User: The target is WD repeat domain-containing protein 83 (wdr83) from Danio rerio.

Target sequence: MAFPQPRPQAPQLPQHLWRTVDCQQGAVRAVRFNADGNYLLTCGSDKSLKLWSVSRGTLLKTYSGHGYEVLDADGSYDNSQLCSCSSDKTVILWDVASGQVTRKLRGHAGKVNCVQFNEEATVMLSGSIDGTVRCWDTRSRRMEPIQILDESQDGISSLKVSEHELLTGSVDGRVRRYDLRMGQLQVDYIGSPITCVCFSRDGQCTLSSSLDSTVRLLDKSTGEMLGEYSGHVNKGYKLDCCLTDKDTHVLSCSEDGHVYYWDLVEGSLTLKLPVGKAVVQSLSFHPTEPRLLTSMEGRVQVWGAEPEDAAENES

Starting nanobody: QVQLVETGGGLVQPGGSLRLSCTASGFTFSTYAMNWVRQAPGKGLEWLSGISSGGSYTSYADSVKGRFTISRDNAKNTLYLQMNSLQPDDTAVYFCARGDTEWLPYDSGMDVWGQGTQVTVSS

Predicted structure:
């Protein structure tokens, strides 16, 4: 008697509420995992940035120094530094352990919508409603940017860095990919204001969300549209999108209080995750595990693939 | 001082057209989304249209979609509203307003307002 061959295991999707964090920061404009996924950052409309333990759900530190809402943040690979950006037109570099402002960088003419370290944390990149991306040297005491990218015809809504490539999304309806070492630029025209961009985990595709309530997957090298995902609501908010840890599904926030999951290849809706009754503004997917962060108003939620996460048993 | 000044209102016959202007001073105009809002006699404020800081994205209330066109000239610090096919129920005071957030057209994120300009549509 022959045993049946094991079937491929279905992708694990974070759909079980693990933890709710009431951040007490007003609206949480952005939620972000750090590089190793053990910590999360919350960007508050109350002008604060907070760092939390994901496994314990506990507040570790509050960073105060911005004059207006914090709109985005990122952690360095070694957990020694944070960067943040704000409606106060500044980018701040923080020392994680002391909570002190290392540098407060001025130069953007309008609110700063997005910020990220490069992989080595030698550069911070910021994107603003002023239509520029500015590159800042983290190692230098200079207060001027080392590079200004001004190709966009309208505000920058989102940016992501992978190796020496920079991906940007603009209100002008274009996704731009810069090779920062070779000085080359590729432009993909979407036609509606971009709200979020990211790379696929394998680095071969780009994903964008836009105000036409559509998420699009493009081949990075050719610009060919490989997938188009809709059914959610994105008409007036800077909503996040992403790919799962293994590039099996596309996710998007929605104004209807859900996070939408689509099968990457088939384009079919797999899951409509009910988060609440307000706009789900931000999400972040764990770098290596099926775990999701969501923000809705002042609340952050952690979602796992199993009803009980192994957080209490972690090594 | 931050200031917005509307011009171009007046009396027009039904079916006619007007172009409103709004001149901004005292702030960096090109980094703010801008809006037009109106108030008919005895009524509340009605948002009509918004435009992104660079001018690439525009949005309209259903009541004016297809008849009104928002635009801006950042070099002149000026916002415009072209109004076509005007009807008596378009009679109102028209305000320009500086947007606080570009992504929330339904929330009042408008922190600076002009004094308004009267538009009257009657035969």
């Amino acid at each position: 008697m022959a045993f049946p061959q094991p079937r491929p295991q279905a992708p694990q999707l974070p759909q079980h509420l693990w933890r709710t964090v009431d951040c007490q920061q007003g609206a949480v404009r952005a939620v972000r995992f750090n590089a190793d996924g053990n910590y999360l950052l919350t960007c508050g409309s109350d002008k604060s940035l907070k760092l939390w333990s994901v496994s314990r759900g506990t507040l570790l530190k509050t960073y105060s120094g911005h004059g207006y809402e914090v709109l985005d943040a990122d952690g360095s690979y070694d957990n020694s530094q944070l960067c943040s950006c704000s409606s106060d037109k500044t980018v701040i570099l923080w020392d994680v352990a002391s909570g002190q402002v290392t540098r407060k960088l001025r130069g953007h003419a309008g609110k700063v919508n997005c910020v990220q370290f490069n992989e080595e944390a030698t550069v911070m990149l910021s994107g603003s409603i002023d239509g520029t991306v500015r590159c800042w040297d983290t190692r230098s005491r200079r207060m001027e940017p080392i590079q200004i990218l001004d190709e966009s015809q309208d505000g920058i809504s989102s940016l992501k860095v992978s190796e020496h490539e920079l991906l940007t999304g603009s209100v002008d309806g274009r996704v731009r990919r810069y090779d920062l070492r070779m000085g080359q630029l590729q432009v993909d025209y979407i036609g509606s204001p971009i709200t979020c961009v990211c790379f696929s985990r394998d680095g071969q595709c780009t994903l964008s969300s836009s105000l036409d309530s559509t998420v699009r997957l493009l081949d990075k090298s050719t610009g060919e549209m490989l997938g188009e995902y809709s059914g959610h609501v994105n008409k007036g908010y800077k909503l996040d999108c992403c790919l799962t840890d293994k590039d099996t599904h596309v996710l998007s926030c929605s104004e209807d209080g859900h996070v939408y999951y689509w099968d990457l290849v088939e384009g079919s809706l797999t899951l409509k995750l009910p988060v609440g009754k307000a706009v789900v503004q931000s999400l972040s997917f764990h770098p290596t595990e099926p775990r999701l962060l969501t923000s809705m108003e002042g609340r952050v939620q952690v979602w796992g693939a199993e009803p009980e996460d192994a957080a209490e048993n972690e090594s | 001082q931050v200031q917005l000044v509307e011009t171009g209102g007046g009396l027009v016959q039904p079916g006619g057209s007007l172009r409103l202007s709004c001149t901004a001073s005292g702030f960096t105009f090109s980094t703010y989304a801008m809006n037009w809002v109106r108030q008919a006699p005895g009524k509340g404020l009605e948002w009509l249209s918004g435009i992104s800081s660079g001018g690439s994205y525009t949005s309209y209330a259903d009541s004016v979609k297809g008849r009104f066109t928002i635009s801006r000239d950042n070099a002149k610090n000026t916002l415009y509203l072209q109004m076509n096919s005007l009807q008596p129920d378009d009679t109102a005071v028209y305000f320009c307003a500086r947007g606080d957030t570009e992504w929330l057209p339904y929330d009042s994120g408008m922190d600076v307002w002009g004094q308004g300009t009267q538009v009257t549509v009657s035969s």

All structures here are predicted, and the binding outcomes are computed from them rather than measured.

With each chain numbered sequentially, does the binder swap T101->D improve binding, or is it a liability?

Model: It's probably a liability in the predictions, so the starting design remains the incumbent. In CDR3, T101 only grazes target K111, whereas D101 rests against target K111 and I129. Binder D100 and E102 gain salt bridges to that lysine, but binder G55 loses its hydrogen bond to target D154, and binder W103 leaves target S157 and V171. Those losses may outweigh the new charge pairing.

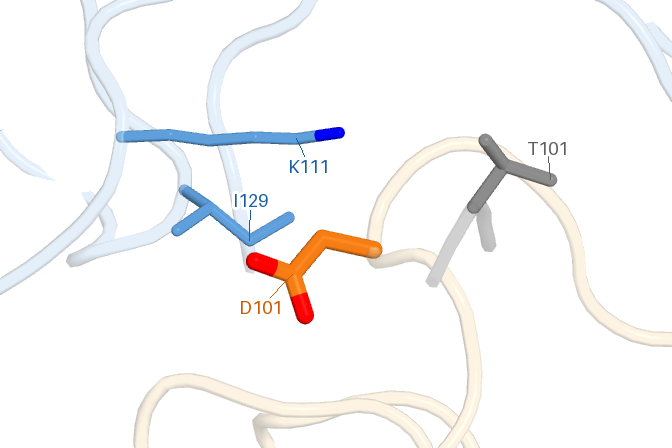
T101->D near target K111 and I129, with the old binder laid onto the new pose, the old side chain gray, the new one orange and target residues blue. Throughout, dashed lines are the polar contacts of just the one model drawn; a bond that most other predictions lack is treated as absent in the text.

User: Does P105->L weaken or strengthen the binder's grip?

Model: Neither; the predicted grip is essentially unchanged, and the incumbent stays. The CDR3 proline has no lasting contact with the target, and leucine only brushes target G236, probably burying too little surface to matter.

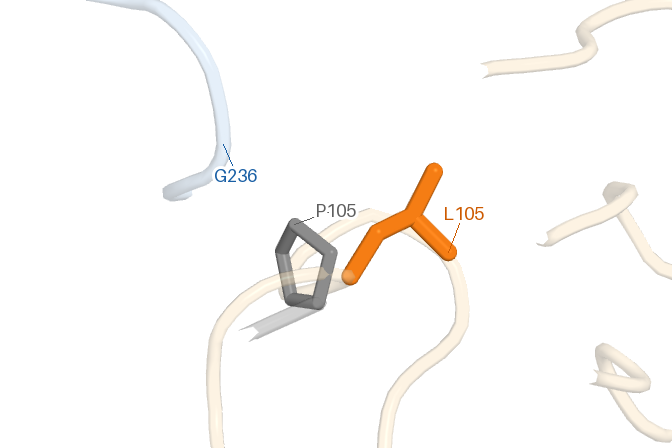
P105->L beside target G236.

User: What does S56->T do to binding?

Model: Nothing notable; modelled binding holds steady, and the swap is dropped. In CDR2, both residues hydrogen-bond to target D154 through backbone and side chain, and both lie against target D172. Threonine preserves the hydroxyl and adds a methyl group, but its extra contact with target Q153 brings no evident benefit.

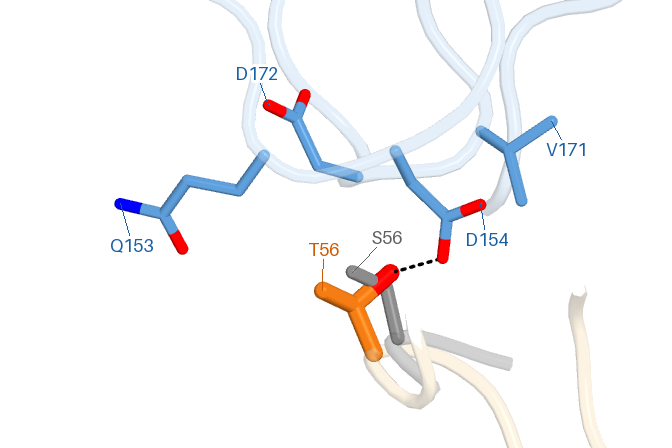
S56->T with target Q153, D154, V171 and D172.

User: How do G99->S and L104->E together change affinity?

Model: They raise predicted affinity, and this variant becomes the incumbent. Binder position 99 stays off the target. Where binder L104 leans on target Y237, E104 keeps that contact and also meets target G236, forming a backbone-to-backbone hydrogen bond. Binder P105 now reaches target Y237 too. Since the new bond doesn't use the carboxylate, better seating of CDR3 may be the reason, though neither swap can be credited alone.

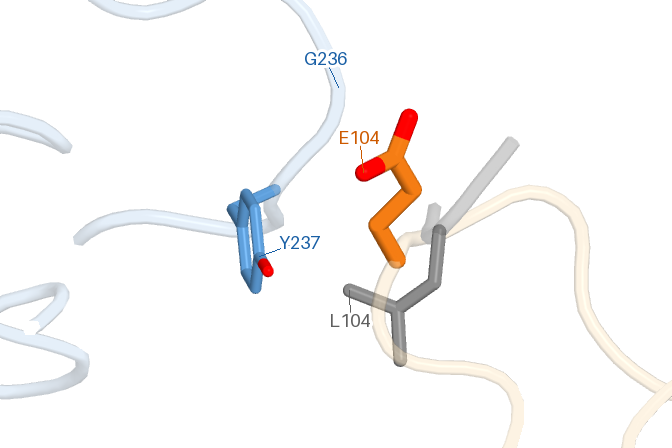
L104->E beside target G236 and Y237.

User: Do S30->R, A33->W and S56->T improve binding, or are they a liability?

Model: Neither; the set is predicted to be neutral and isn't kept. Previously idle CDR1 positions engage: R30 hydrogen-bonds to the backbone of target D130, and W33 meets target V171. Binder T56 again adds target Q153. However, binder T31 and S53 lose their hydrogen bonds to the backbones of target A109 and I129, respectively, so gains and losses may cancel.

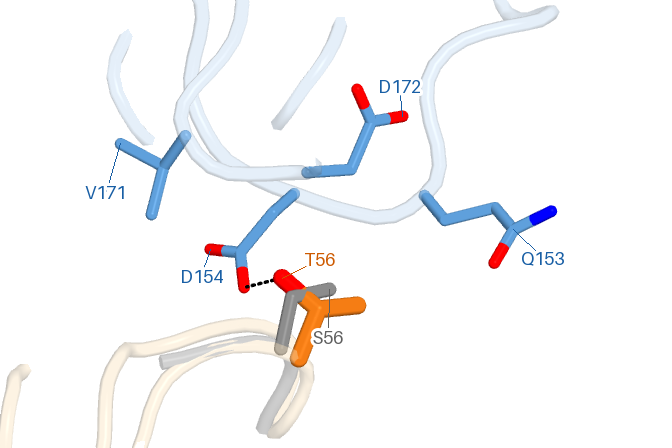
The S56->T swap of this variant, with target Q153, D154, V171 and D172.

User: Do D100->P, T101->D and M110->F weaken or strengthen the grip?

Model: They weaken the computed grip, so the incumbent stands. Binder D101 adds a salt bridge to its position's contact with target K111, but P100 gives up the aspartate's light touch on target K111 and I129. Binder position 110 stays out of contact. Elsewhere, binder S53 lets go of target I129, and binder T31 loses its bond to target A109. Proline might constrain the loop awkwardly in this setting, but the blame can't be assigned to one swap.

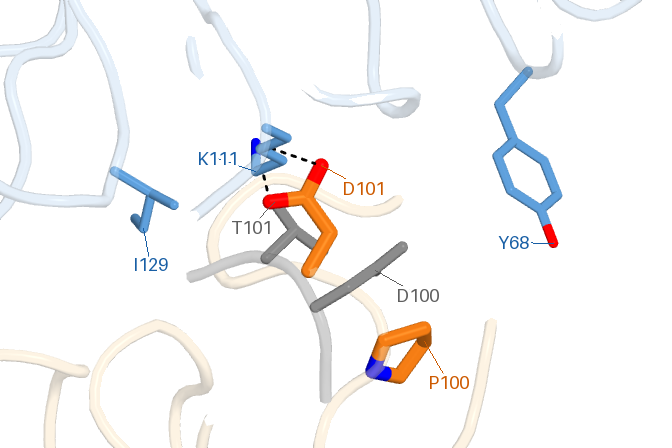
T101->D and D100->P with target Y68, K111 and I129.

User: What do A33->W, S59->Y, P105->L, D107->Y and S108->G do to binding?

Model: They strengthen predicted binding, and all pass into the new incumbent. Binder W33 reaches target V171, a nonpolar partner that alanine doesn't engage. Binder L105 sits against target G236, where proline touched target R29 and Y237. Replacing binder D107 sacrifices a salt bridge to target R29 but removes a negative charge near target E69. Binder Y107, Y59 and G108 have no consistent target partners.

Added nonpolar contact and relief of repulsion are plausible contributors. Still, A33->W and P105->L have each appeared in a neutral variant, so the credit belongs to the combination.

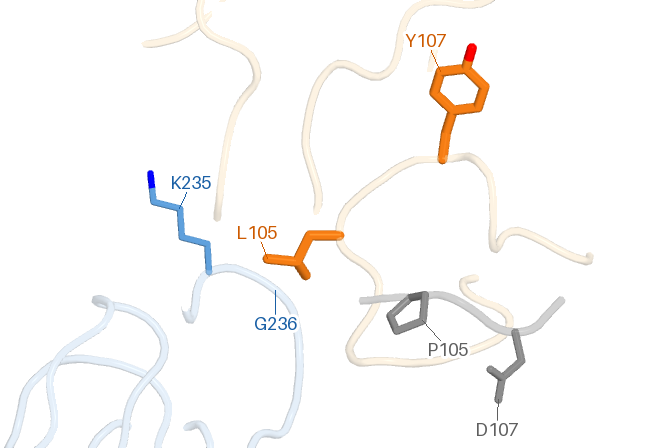
P105->L and D107->Y with target K235 and G236, the old binder laid onto the new pose.

User: How does S56->T change affinity on this incumbent?

Model: It's expected to leave affinity unchanged, so serine stays. Threonine keeps the hydrogen bonds to target D154 and picks up target Q153, but lacks the bond that serine makes here to the backbone of target V171. It looks like an even trade.

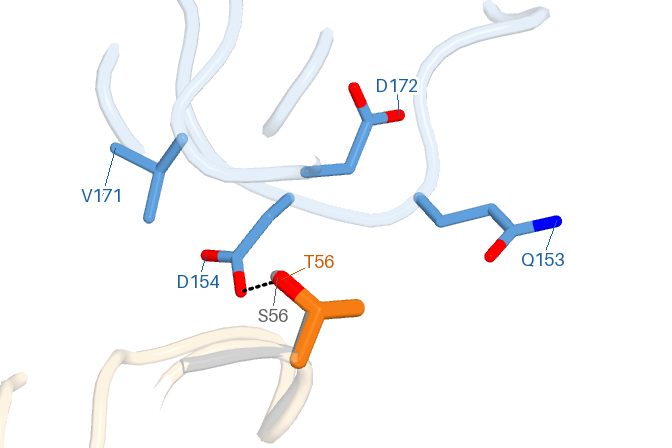
S56->T among target Q153, D154, V171 and D172.

User: Does E104->Y improve binding, or is it a liability?

Model: Neither; it's neutral in the model, and glutamate is retained. Binder E104 touches and hydrogen-bonds to target Y237. Tyrosine instead lies along target L211, K235 and G236, bonding to the backbones of the latter two. Meanwhile, binder W103 loses target T195 and L211, and binder L105 loses target G236. The ring seems to gain its contacts at its neighbours' expense.

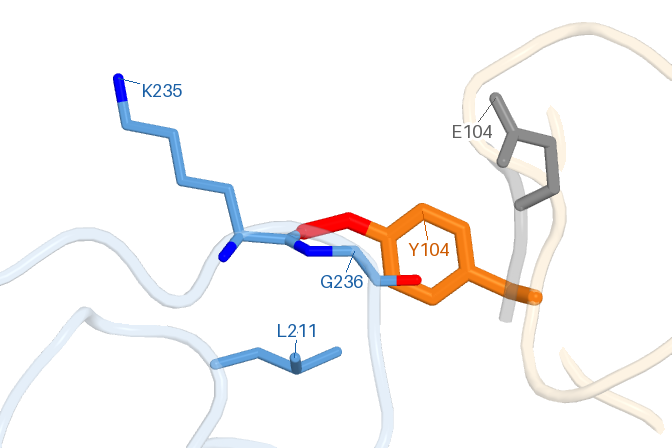
E104->Y with target L211, K235 and G236, the old binder laid onto the new pose.

User: Do S30->R, D100->P and L105->M weaken or strengthen the grip?

Model: Neither; the modelled grip is about the same, and none is carried forward. Binder R30 only skims target A109 and D130. Proline, which has no backbone NH, replaces a residue whose backbone bonded to target K111, and that bond disappears. Binder M105 loses leucine's contact with target G236. New contacts from binder T31 to target I129, and from binder Y106 and Y107 to target Y237, may compensate. Proline at 100 thus appears tolerable in some settings.

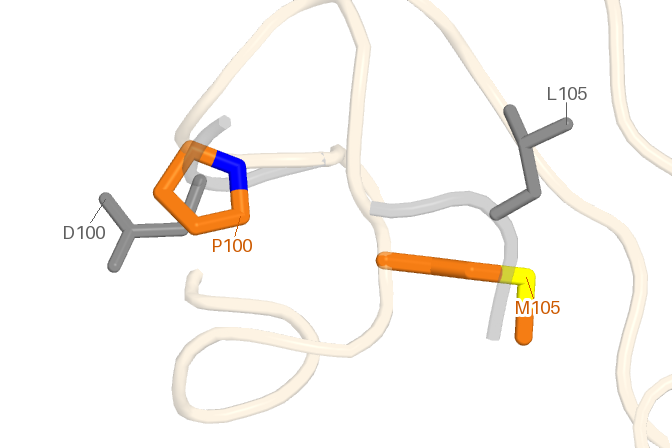
L105->M and D100->P, with the old binder laid onto the new pose and no target residue near enough to draw.

User: What do S56->T, T101->D and Y106->F do to binding?

Model: They strengthen predicted binding slightly, making this variant the incumbent. Binder T56 again trades the bond to target V171 for contact with target Q153. Binder D101 turns a glancing contact with target K111 into a salt bridge, though it sits near the like charge of target E69. Neither ring at binder position 106 engages the target.

The salt bridge is a tempting explanation, but it also appears in an earlier losing variant, and T101->D alone is probably unfavorable on the starting design. The small gain can't be traced to one swap.

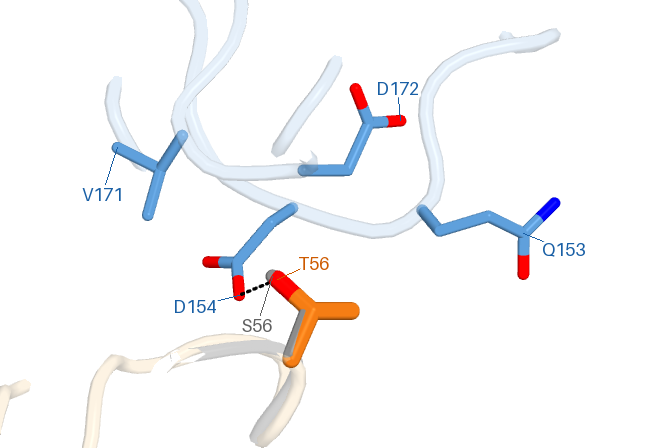
S56->T in this variant, beside target Q153, D154, V171 and D172.

User: How does L105->M alone change affinity?

Model: It leaves computed affinity about where it is, so leucine stays. The flexible methionine keeps contact with target G236 and extends to target L211, while the backbones of binder E104 and M105 hydrogen-bond to that glycine. Binder D101 loses its salt bridge to target K111, which may offset these gains.

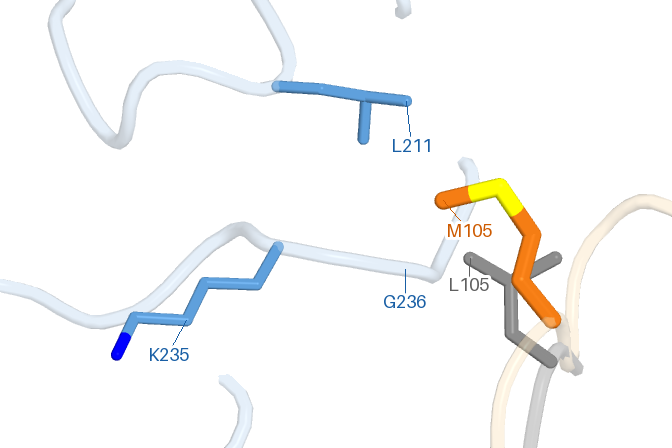
L105->M with target L211, K235 and G236.

User: Does T31->W improve binding, or is it a liability?

Model: It's a large predicted liability, and the incumbent is kept. In CDR1, T31 nestles against target A109, G110 and D130. Tryptophan loses target D130 but retains the others, reaches target K89 and hydrogen-bonds to the backbone of target A109. These contacts don't explain so large a drop, although the bulky indole may fit poorly against these loops.

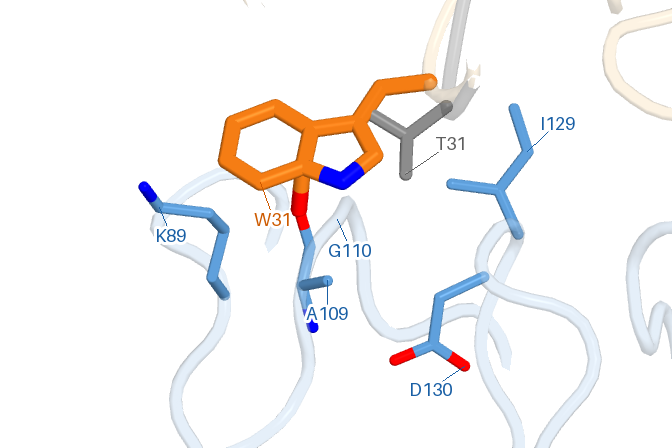
T31->W with target K89, A109, G110, I129 and D130.

User: Does Y107->S weaken or strengthen the grip?

Model: Neither; the expected grip hardly changes, and tyrosine stays. In the incumbent, Y107 rests against target Y237, and serine substitutes a hydrogen bond to the same residue. Binder E104 and L105 gain backbone bonds to target G236, while binder W103 loses target T195. Binder D101 loses both its salt bridge to target K111 and its unfavorable closeness to target E69. The changes appear to balance.

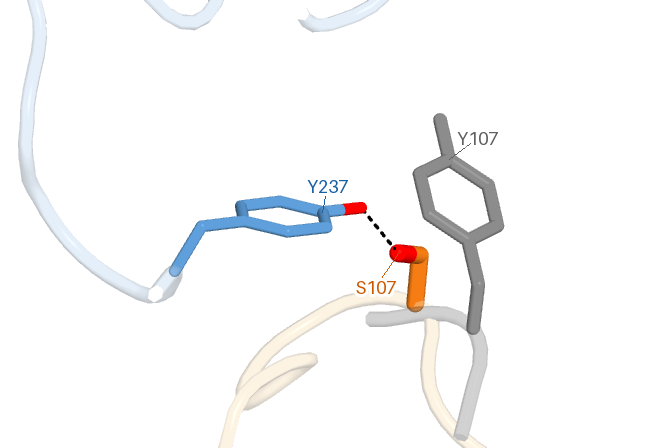
Y107->S beside target Y237.

User: Which design is best overall, and what does this target want from a binder?

Model: The best is the incumbent carrying A33->W, S56->T, S59->Y, G99->S, T101->D, L104->E, P105->L, Y106->F, D107->Y and S108->G. It is predicted to bind far better than the starting design, and its interface is modelled with confidence.

Final sequence: QVQLVETGGGLVQPGGSLRLSCTASGFTFSTYWMNWVRQAPGKGLEWLSGISSGGTYTYYADSVKGRFTISRDNAKNTLYLQMNSLQPDDTAVYFCARSDDEWELFYGGMDVWGQGTQVTVSS

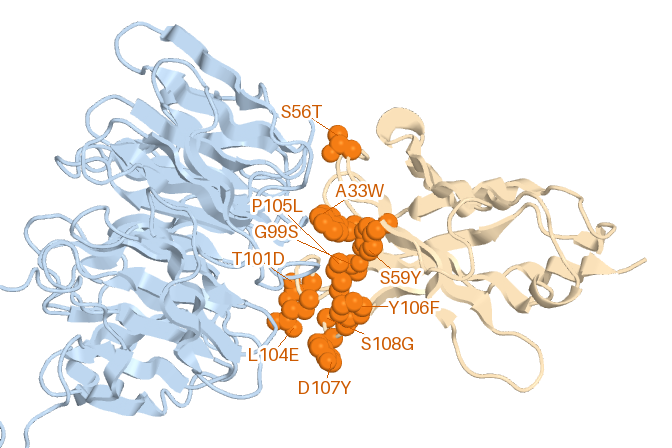
The whole final complex, with the target pale blue, the binder pale orange and side chains that differ from the start as orange spheres.

The predictions favor a CDR2 of small residues, from S52 through position 56, that surrounds target D154 with hydroxyl and backbone hydrogen bonds. Serine and threonine serve about equally at 56. Aromatic side chains supply much of the packing: binder W33 on target V171, binder Y57 on target P193 and L211, and binder W103 among target S157, V171, T195, L211, Y237 and K238. The case for binder positions 52 to 55, 57 and 103 rests on contacts alone, since no variant changes them.

In CDR3, the favored design pairs acidic residues with basic ones, binder D101 and E102 with target K111 and binder E104 with target R29. That pairing has some slack: the value of D101 seems to depend on its surroundings, and tyrosine does about as well at 104. Near target G236 and Y237, binder position 105 accepts leucine or methionine, and 107 accepts tyrosine or serine.

The predictions favor keeping the compact threonine at binder position 31, and tryptophan there is the clearest thing to avoid. They also give little reason to pursue new contacts that cost existing ones around CDR2 or binder W103.